The target is a lipocalin-like domain-containing protein from Segetibacter, possibly one domain of it: MKKSFFCLLLITLVSGSIKAQLANSKWKGVLELGSPVNVSFEFGKDTLAVMNLDQSSVLETMIYKVTNSTFTLVKVSGQSDCETSTIGKYKYEIKENTLILTTIEDVCEDRGPVLNNLKLVKNT

The starting design is a 66-residue minibinder: WNAKKEEEFRKKFSKLLEEIYKRMKKRGMSEEDIEEMFDLIIEYFAKNGKEAEFEKYLEKALRELA

Predicted structure:
Amino acid sequence: MKKSFFCLLLITLVSGSIKAQLANSKWKGVLELGSPVNVSFEFGKDTLAVMNLDQSSVLETMIYKVTNSTFTLVKVSGQSDCETSTIGKYKYEIKENTLILTTIEDVCEDRGPVLNNLKLVKNT
Amino acid sequence: WNAKKEEEFRKKFSKLLEEIYKRMKKRGMSEEDIEEMFDLIIEYFAKNGKEAEFEKYLEKALRELA
């Protein structure tokens, strides 16, 4: 009598990509820039544009790169007082439709506090 | 596009990059962070064919770090 064992090899390559995927996404929130400013954080493949929704203008254009649950920002251009090429490092977390940023370190003293504990809601 | 284009940018702008490196180190940035920033900006400007814009970007950064 033969034992019928079927080996069901279930290899699910779950990368958790949705939780770590910032590319091609947009997020709304409010930045405290002396007064509250309605913004959209618009992630491309390798760029982050911060849009001023109150003035229909670009506040900042940056380059970003993701490593695990952190990302690095480098200013390319914009209206902030941050110097060109200022680098910052942030933790990010995505819970459903909410993006939460936590500052690890930022060379631009004005940017780090503004983005620390920032909560953004996914924009369609 | 490819590593050759990025290497060409590094060579062409080496003097500007070296001076920026020195000034960023003086401000307390780690060498690892400076090289990471350089890799990101070089890749971005080289892949998008923005050589003249990259020169202006580096010149502005250098003036700001003065």

The site combines target strands, carrying Ile63, Lys65, Val74, Val76 and Lys89, with loops carrying Asp46, Glu83, Thr84, Ser85 and Ile87. The binder meets this mix of nonpolar, polar and charged side chains mainly through its second and third helices. All structures and binding effects described here are computed, and none has been measured. Each step makes replacements in the working design, the best binder up to that point, and is judged against it.

## Step 1

Aspartate 33 is changed to arginine, leucine 40 to tryptophan and tyrosine 57 to isoleucine. Asp33 forms a salt bridge with target Lys89, Leu40 rests on target Lys65, and Tyr57 covers target Val76, Thr84 and Ser85 while hydrogen bonding to nearby backbone.

The variant ranks far worse and is dropped. The model cannot place it reliably. A positive charge facing target Lys89, crowding at position 40 or loss of the tyrosine's contacts could each contribute.

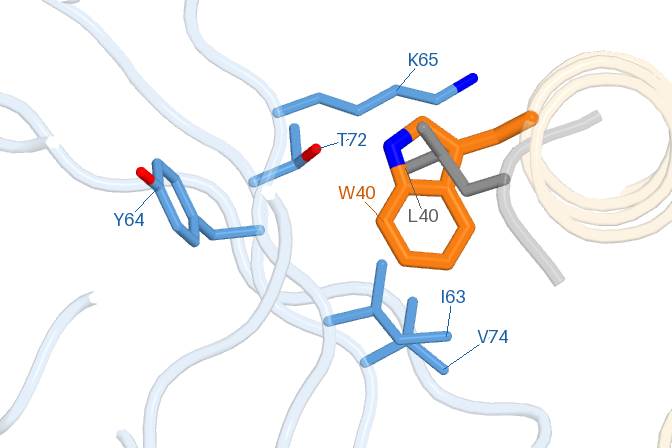
Leucine 40 to tryptophan, with the old side chain gray, the new one orange, and target residues including Ile63, Lys65 and Val74 blue. Each close-up shows one of several predicted models, with close polar atoms joined by dashes; a bond that most other predictions lack is treated as absent in the text.

## Step 2

The replacements, both in helix 3, are alanine 61 to proline and leucine 65 to phenylalanine. Ala61 lies against target Thr84, and Leu65 grazes target Glu83.

The predicted effect is neutral, so neither is kept. Pro61 retains the Thr84 contact and Phe65 settles against Glu83. Binder Arg27 gains a hydrogen bond to the backbone of target Val107 while binder Glu64 loses one to Thr84, so gains and losses may cancel.

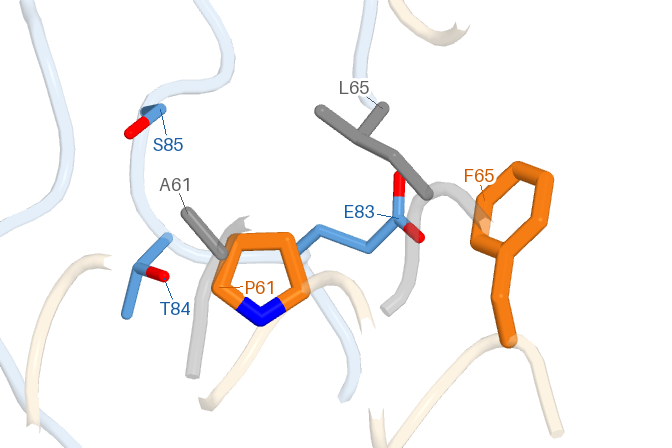
Alanine 61 to proline and leucine 65 to phenylalanine, beside target Glu83, Thr84 and Ser85.

## Step 3

This step changes methionine 24 to leucine and tyrosine 44 to leucine. Met24, in helix 1, touches target Ser85, and Tyr44, in helix 2, lies on target Thr47 and Ile63.

The result is a far poorer predicted binder and is discarded. No dependable binding position emerges. Leucine may be too short to cover the surface under the tyrosine ring, although the two replacements are not separated here.

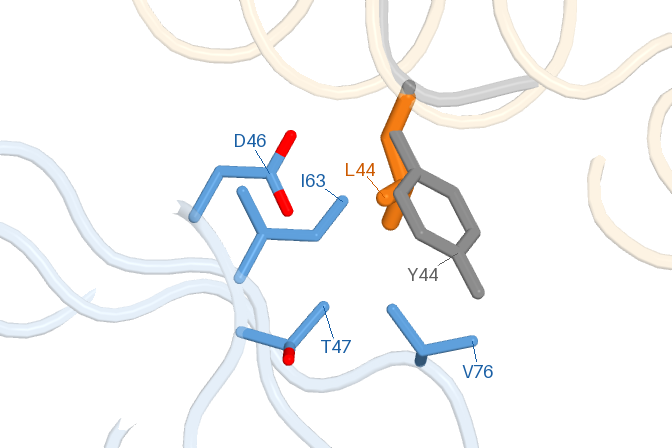
Tyrosine 44 to leucine, overlaid on the earlier pose near target Asp46, Thr47 and Ile63.

## Step 4

Arginine 27 is changed to leucine and leucine 65 to methionine. Both original residues face target Glu83, the arginine forming a salt bridge and the leucine making only marginal contact.

By the model, this variant is less likely to bind, and the starting design stays. Its placement is uncertain, plausibly because leucine at position 27 offers the target's carboxylate no charged partner.

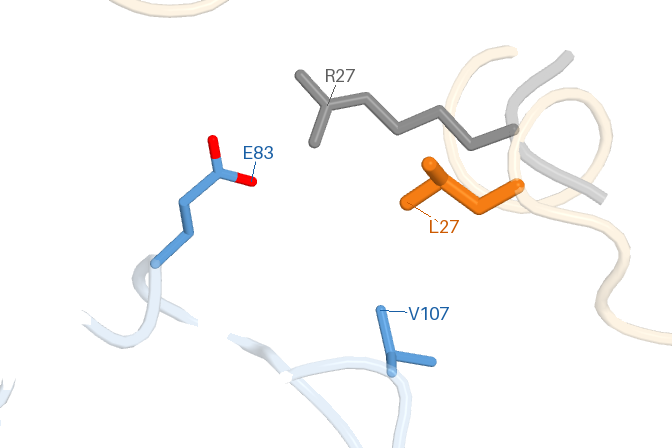
Arginine 27 to leucine, overlaid on the earlier pose near target Glu83 and Val107.

## Step 5

The replacements are glutamate 36 to proline, alanine 61 to isoleucine and glutamate 64 to glutamine. Glu36 hydrogen bonds to target Thr72 and pairs with target Lys89. Ala61 and Glu64 both touch target Thr84, to which Glu64 also hydrogen bonds.

The predicted effect is negative, and the set is rejected. With no trustworthy complex, the cause remains open. Proline may distort helix 2, and neutral glutamine may accept hydrogen bonds less well than glutamate.

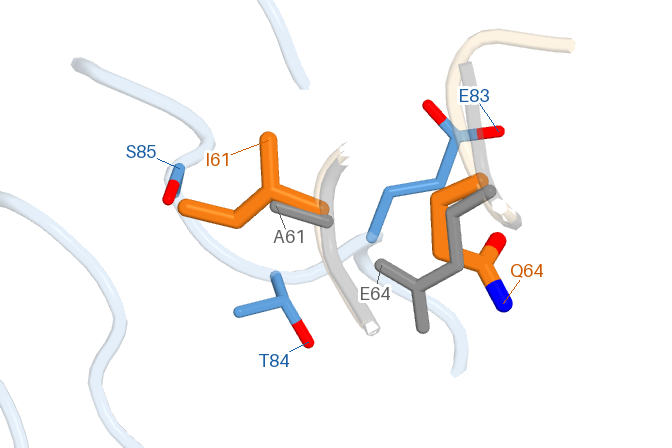
Glutamate 64 to glutamine and alanine 61 to isoleucine, overlaid on the earlier pose near target Glu83, Thr84 and Ser85.

## Step 6

Arginine 27 goes to lysine and glutamate 64 to lysine. The original residues hold the same target loop, at Glu83 and Thr84.

This variant ranks worse and is not kept. The model finds no convincing arrangement for it. Lys27 preserves the charge with a shorter reach, whereas Lys64 cannot accept hydrogen bonds through its side chain, so either could loosen the hold on the loop.

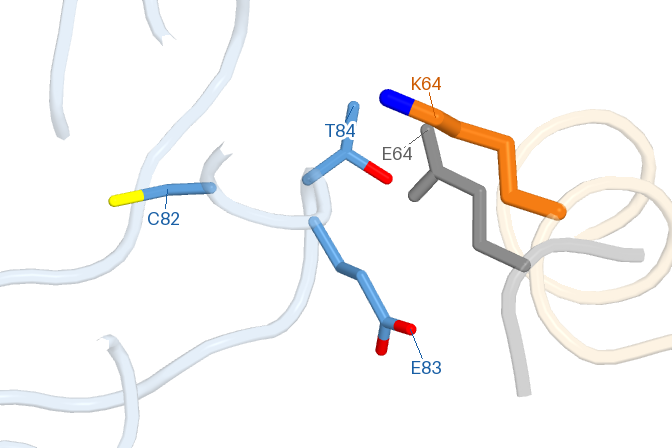
Glutamate 64 to lysine, with target Cys82, Glu83 and Thr84.

## Step 7

This step changes methionine 37 to leucine, leucine 40 to isoleucine and alanine 61 to isoleucine. On the target, Met37 contacts Val74 and Ser85, Leu40 contacts Lys65, and Ala61 contacts Thr84.

The variant is a better predicted binder and becomes the working design. Leu37 keeps the methionine's partners, Ile40 meets target Val74, and Ile61 reaches target Ser85 as well as Thr84. Binder Glu43 gains a salt bridge to target Lys65, while binder Asp33 loses its bridge to target Lys89. The branched side chains probably fit this surface more snugly, but none can be credited alone.

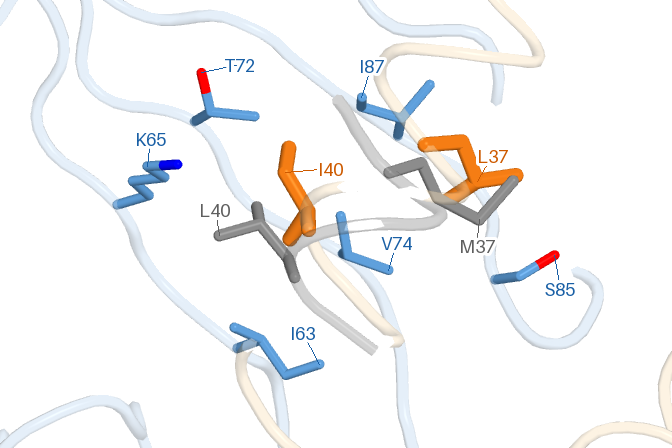
Leucine 40 to isoleucine and methionine 37 to leucine, near target Lys65, Val74 and Ser85.

## Step 8

Helix 3 receives the replacements tyrosine 57 to tryptophan, lysine 60 to asparagine and glutamate 64 to leucine. Tyr57 hydrogen bonds to the backbone of target Lys75, Lys60 skims target Thr84, and Glu64 hydrogen bonds to that threonine.

The predicted effect is strongly negative, and the working design stands. The variant has no well-defined position. Leucine cannot reproduce the glutamate's hydrogen bonds, and tryptophan may be too bulky here.

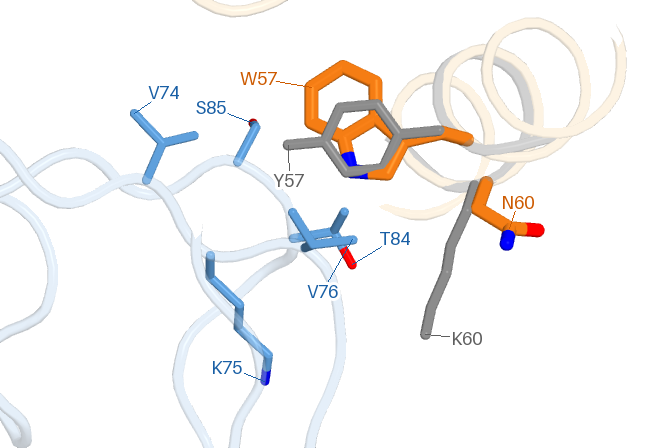
Tyrosine 57 to tryptophan and lysine 60 to asparagine, overlaid on the earlier pose near target Lys75, Val76 and Thr84.

## Step 9

In helix 2, glutamate 36 is changed to arginine and lysine 47 to glutamine. They form salt bridges with target Lys89 and Asp46, respectively.

The pair ranks worse and is dropped. Arg36 rests on target Ile87 but brings positive charge close to Lys89, and Gln47 only brushes target Lys45. Losing the original charge pairs probably outweighs the return of the bridge from binder Asp33 to Lys89.

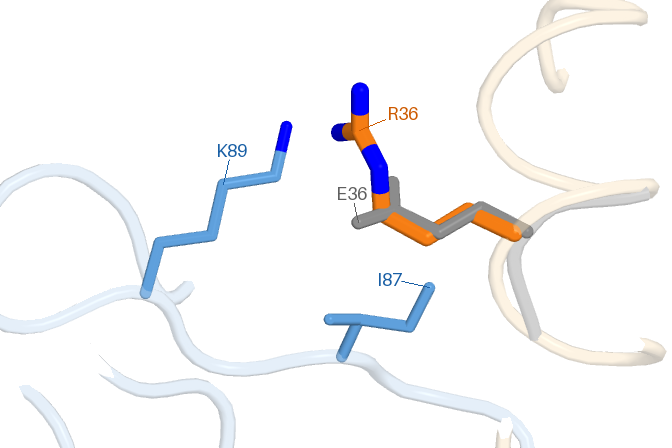
Glutamate 36 to arginine, beside target Ile87 and Lys89.

## Step 10

The replacements are arginine 27 to tyrosine and tyrosine 57 to glutamate. Arg27 pairs with target Glu83, and Tyr57 lies across target Val76, Thr84 and Ser85.

The ranking is essentially unchanged, and the variant is not adopted. It sits differently, however, with Glu57 touching target Ser57 and hydrogen bonding to the backbone of target Val58, while Tyr27 has no lasting partner. The tie therefore says little about how these residues suit the original site.

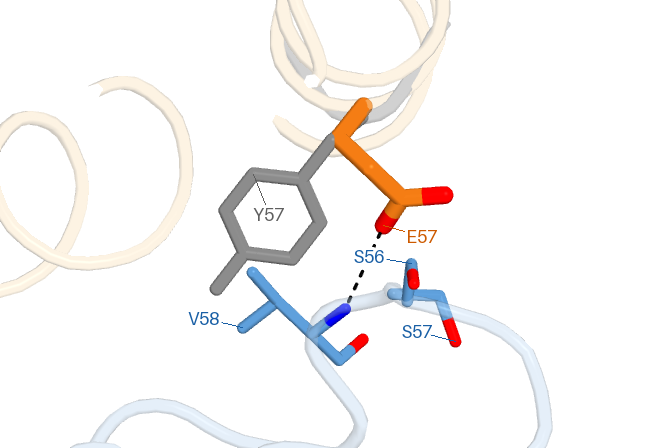
Tyrosine 57 to glutamate, with the old binder overlaid on the new pose near target Ser56, Ser57 and Val58.

## Step 11

Glutamate 36 goes to aspartate, leucine 37 to alanine and lysine 47 to proline. Glu36 and Lys47 pair with target Lys89 and Asp46, and Leu37 covers target Val74 and Ser85.

The model finds binding much less likely, so all three are discarded. It gives no reliable complex. Alanine probably leaves a gap in the interface, while the shorter acid and the helix-disrupting proline may add to the cost.

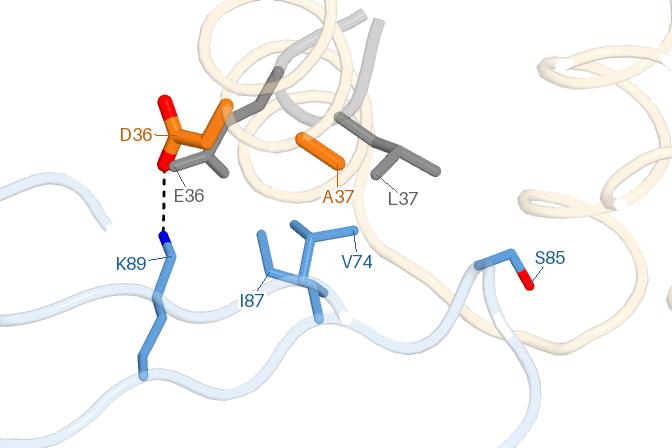
Glutamate 36 to aspartate and leucine 37 to alanine, with target Val74, Ser85, Ile87 and Lys89.

## Step 12

This step changes lysine 15 to glycine, methionine 24 to leucine, aspartate 39 to glutamate and tyrosine 57 to histidine. Lys15 and Asp39 have no consistent target partner, Met24 grazes target Ser85, and Tyr57 contacts target Lys75, Val76, Thr84 and Ser85.

The predicted effect is positive, and all four are carried forward. Gly15 stays off the interface, Leu24 rests on Ser85, Glu39 just reaches target Lys65, and His57 keeps only Thr84. Binder Met29 now meets target Ile87, and binder Asp33 again bridges to target Lys89. These scattered gains may offset the smaller ring's lost contacts. Since Leu24 is tolerated here, losing Tyr44 becomes the likelier cause in step 3.

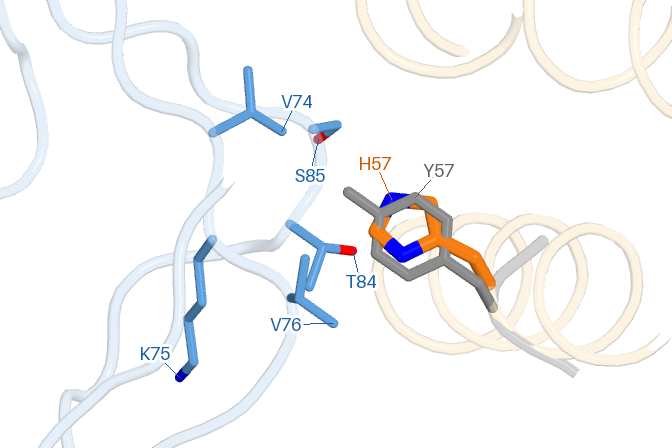
Tyrosine 57 to histidine, near target Lys75, Val76, Thr84 and Ser85.

## Step 13

Tryptophan 1 is changed to serine and glutamate 36 to leucine. Trp1 makes no regular contact, while Glu36 lies on target Ile87 and pairs with target Lys89.

The variant ranks better and takes over as the working design. Ser1 remains unengaged, and Leu36 keeps the Ile87 contact without the salt bridge. Binder Lys47 pairs with target Asp46, though close to the like charge of target Lys45. A nonpolar neighbor may suit Ile87 better than an acid does, but a contribution from Ser1 cannot be excluded.

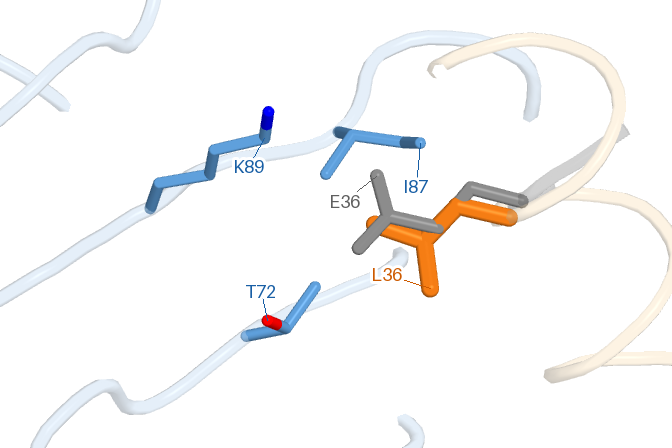
Glutamate 36 to leucine, with target Thr72, Ile87 and Lys89.

## Step 14

The replacements are glutamate 39 to aspartate and glutamate 64 to threonine. Glu39 now forms a salt bridge with target Lys65, and Glu64 lies along target Glu83 and Thr84, hydrogen bonding to the latter.

This poorer predicted binder is set aside. Asp39 loses steady contact, and Thr64 only skims Glu83. Both appear too short, which suggests that charge or polarity helps only when the side chain can reach its partner.

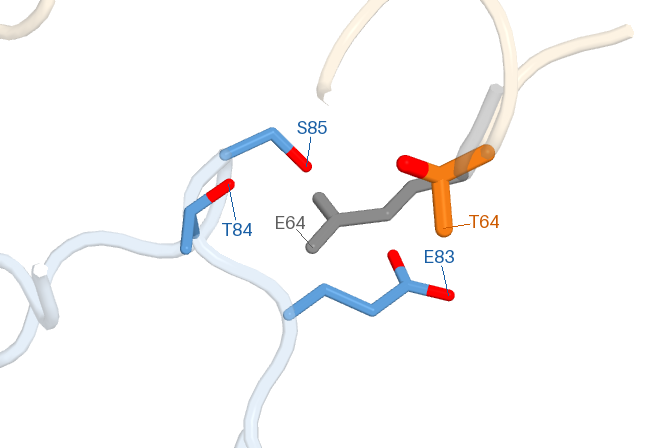
Glutamate 64 to threonine, beside target Glu83, Thr84 and Ser85.

## Step 15

Lysine 22 goes to glutamate and lysine 60 to glutamine. Lys22, in helix 1, has no stable target contact, and Lys60 rests on target Thr84.

By the model, binding is about as likely as before, and neither is retained. Glu22 stays unengaged and Gln60 touches Thr84 lightly, consistent with small changes at the edge of the interface.

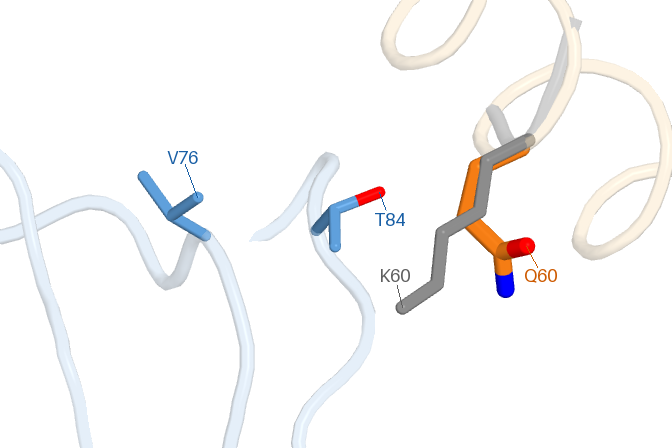
Lysine 60 to glutamine, near target Val76 and Thr84.

## Step 16

Leucine 37 is changed to phenylalanine and isoleucine 40 to methionine. Leu37 covers target Val74, Ser85 and Ile87, and Ile40 covers target Ile63 and Val74.

The variant ranks level with the working design, which is kept. Phe37 adds target Thr84, and Met40 adds target Tyr64, Lys65 and Thr72. Larger nonpolar residues seem to fit, but the contacts do not explain why the wider coverage brings no gain.

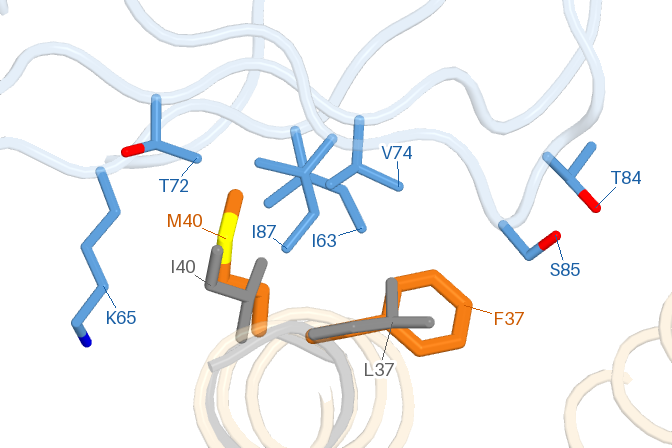
Isoleucine 40 to methionine and leucine 37 to phenylalanine, near target Ile63, Lys65, Val74 and Ile87.

## Step 17

This step changes leucine 24 to phenylalanine, leucine 37 to alanine, glutamate 43 to arginine and lysine 47 to glutamate. Leu24 brushes target Ser85, Leu37 covers the patch around target Val74, and Glu43 and Lys47 pair with target Lys65 and Asp46.

The outcome is a far poorer predicted binder, which is rejected. Its position cannot be assigned with confidence. Both reversals would set like charges face to face, and Ala37 may leave a hollow, as in step 11.

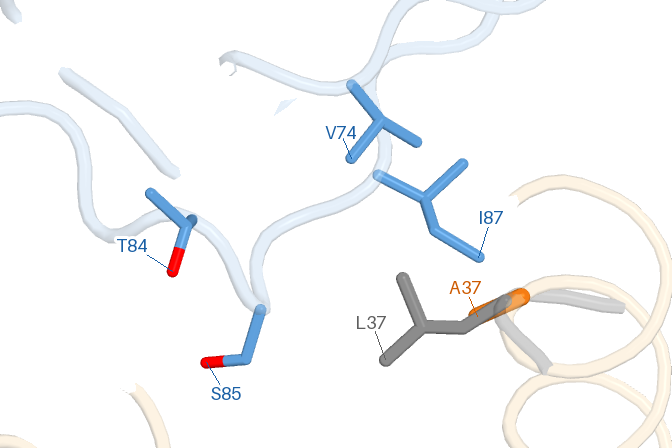
Leucine 37 to alanine, overlaid on the earlier pose near target Val74, Ser85 and Ile87.

## Step 18

Phenylalanine 45 is changed to tyrosine and lysine 60 to glutamine. Phe45, in helix 2, scarcely reaches target Ile63, and Lys60 lies against target Thr84.

The model finds this variant more likely to bind, and both are kept. Tyr45 settles on Ile63, and Gln60 holds the Thr84 contact. Binder His57 gains contact with target Val76 and a hydrogen bond to the Thr84 backbone. The neutral result of step 15 points toward Tyr45 as the cause, without isolating it.

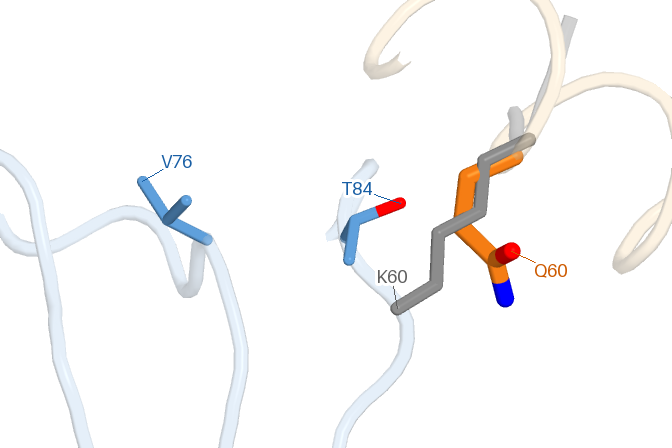
Lysine 60 to glutamine, with target Val76 and Thr84.

## The final design and what the predictions favor

The best design overall combines steps 7, 12, 13 and 18: SNAKKEEEFRKKFSGLLEEIYKRLKKRGMSEEDIELLFEIIIEYYAKNGKEAEFEKHLEQILRELA

It ranks far better than the start, and its interface is predicted with confidence.

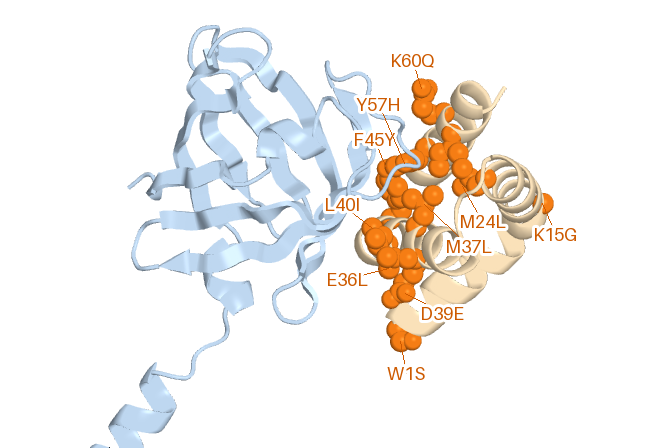
The final complex, with the target pale blue, the binder pale orange and side chains that differ from the start as orange spheres.

Because replacements always came in groups, preferences at single positions are inferences. The predictions favor a nonpolar center on binder helix 2, with Leu36, Leu37 and Ile40 over target Val74 and Ile87, and aromatic Tyr44 and Tyr45 against target Ile63. Around it they favor complementary charges with enough reach: binder Arg27 for target Glu83, Asp33 for target Lys89, Glu39 and Glu43 for target Lys65, and Lys47 for target Asp46. On helix 3, His57, Gln60 and Ile61 gather around target Thr84, with Glu64 as a long hydrogen bond acceptor.

The poorer variants argue against alanine at binder position 37, leucine at 44, tryptophan at 40 or 57, proline in helix 2, reversed charges at the salt bridges and giving up Glu64. Extra bulk at positions 37 and 40 brings no predicted benefit, even where it adds contacts.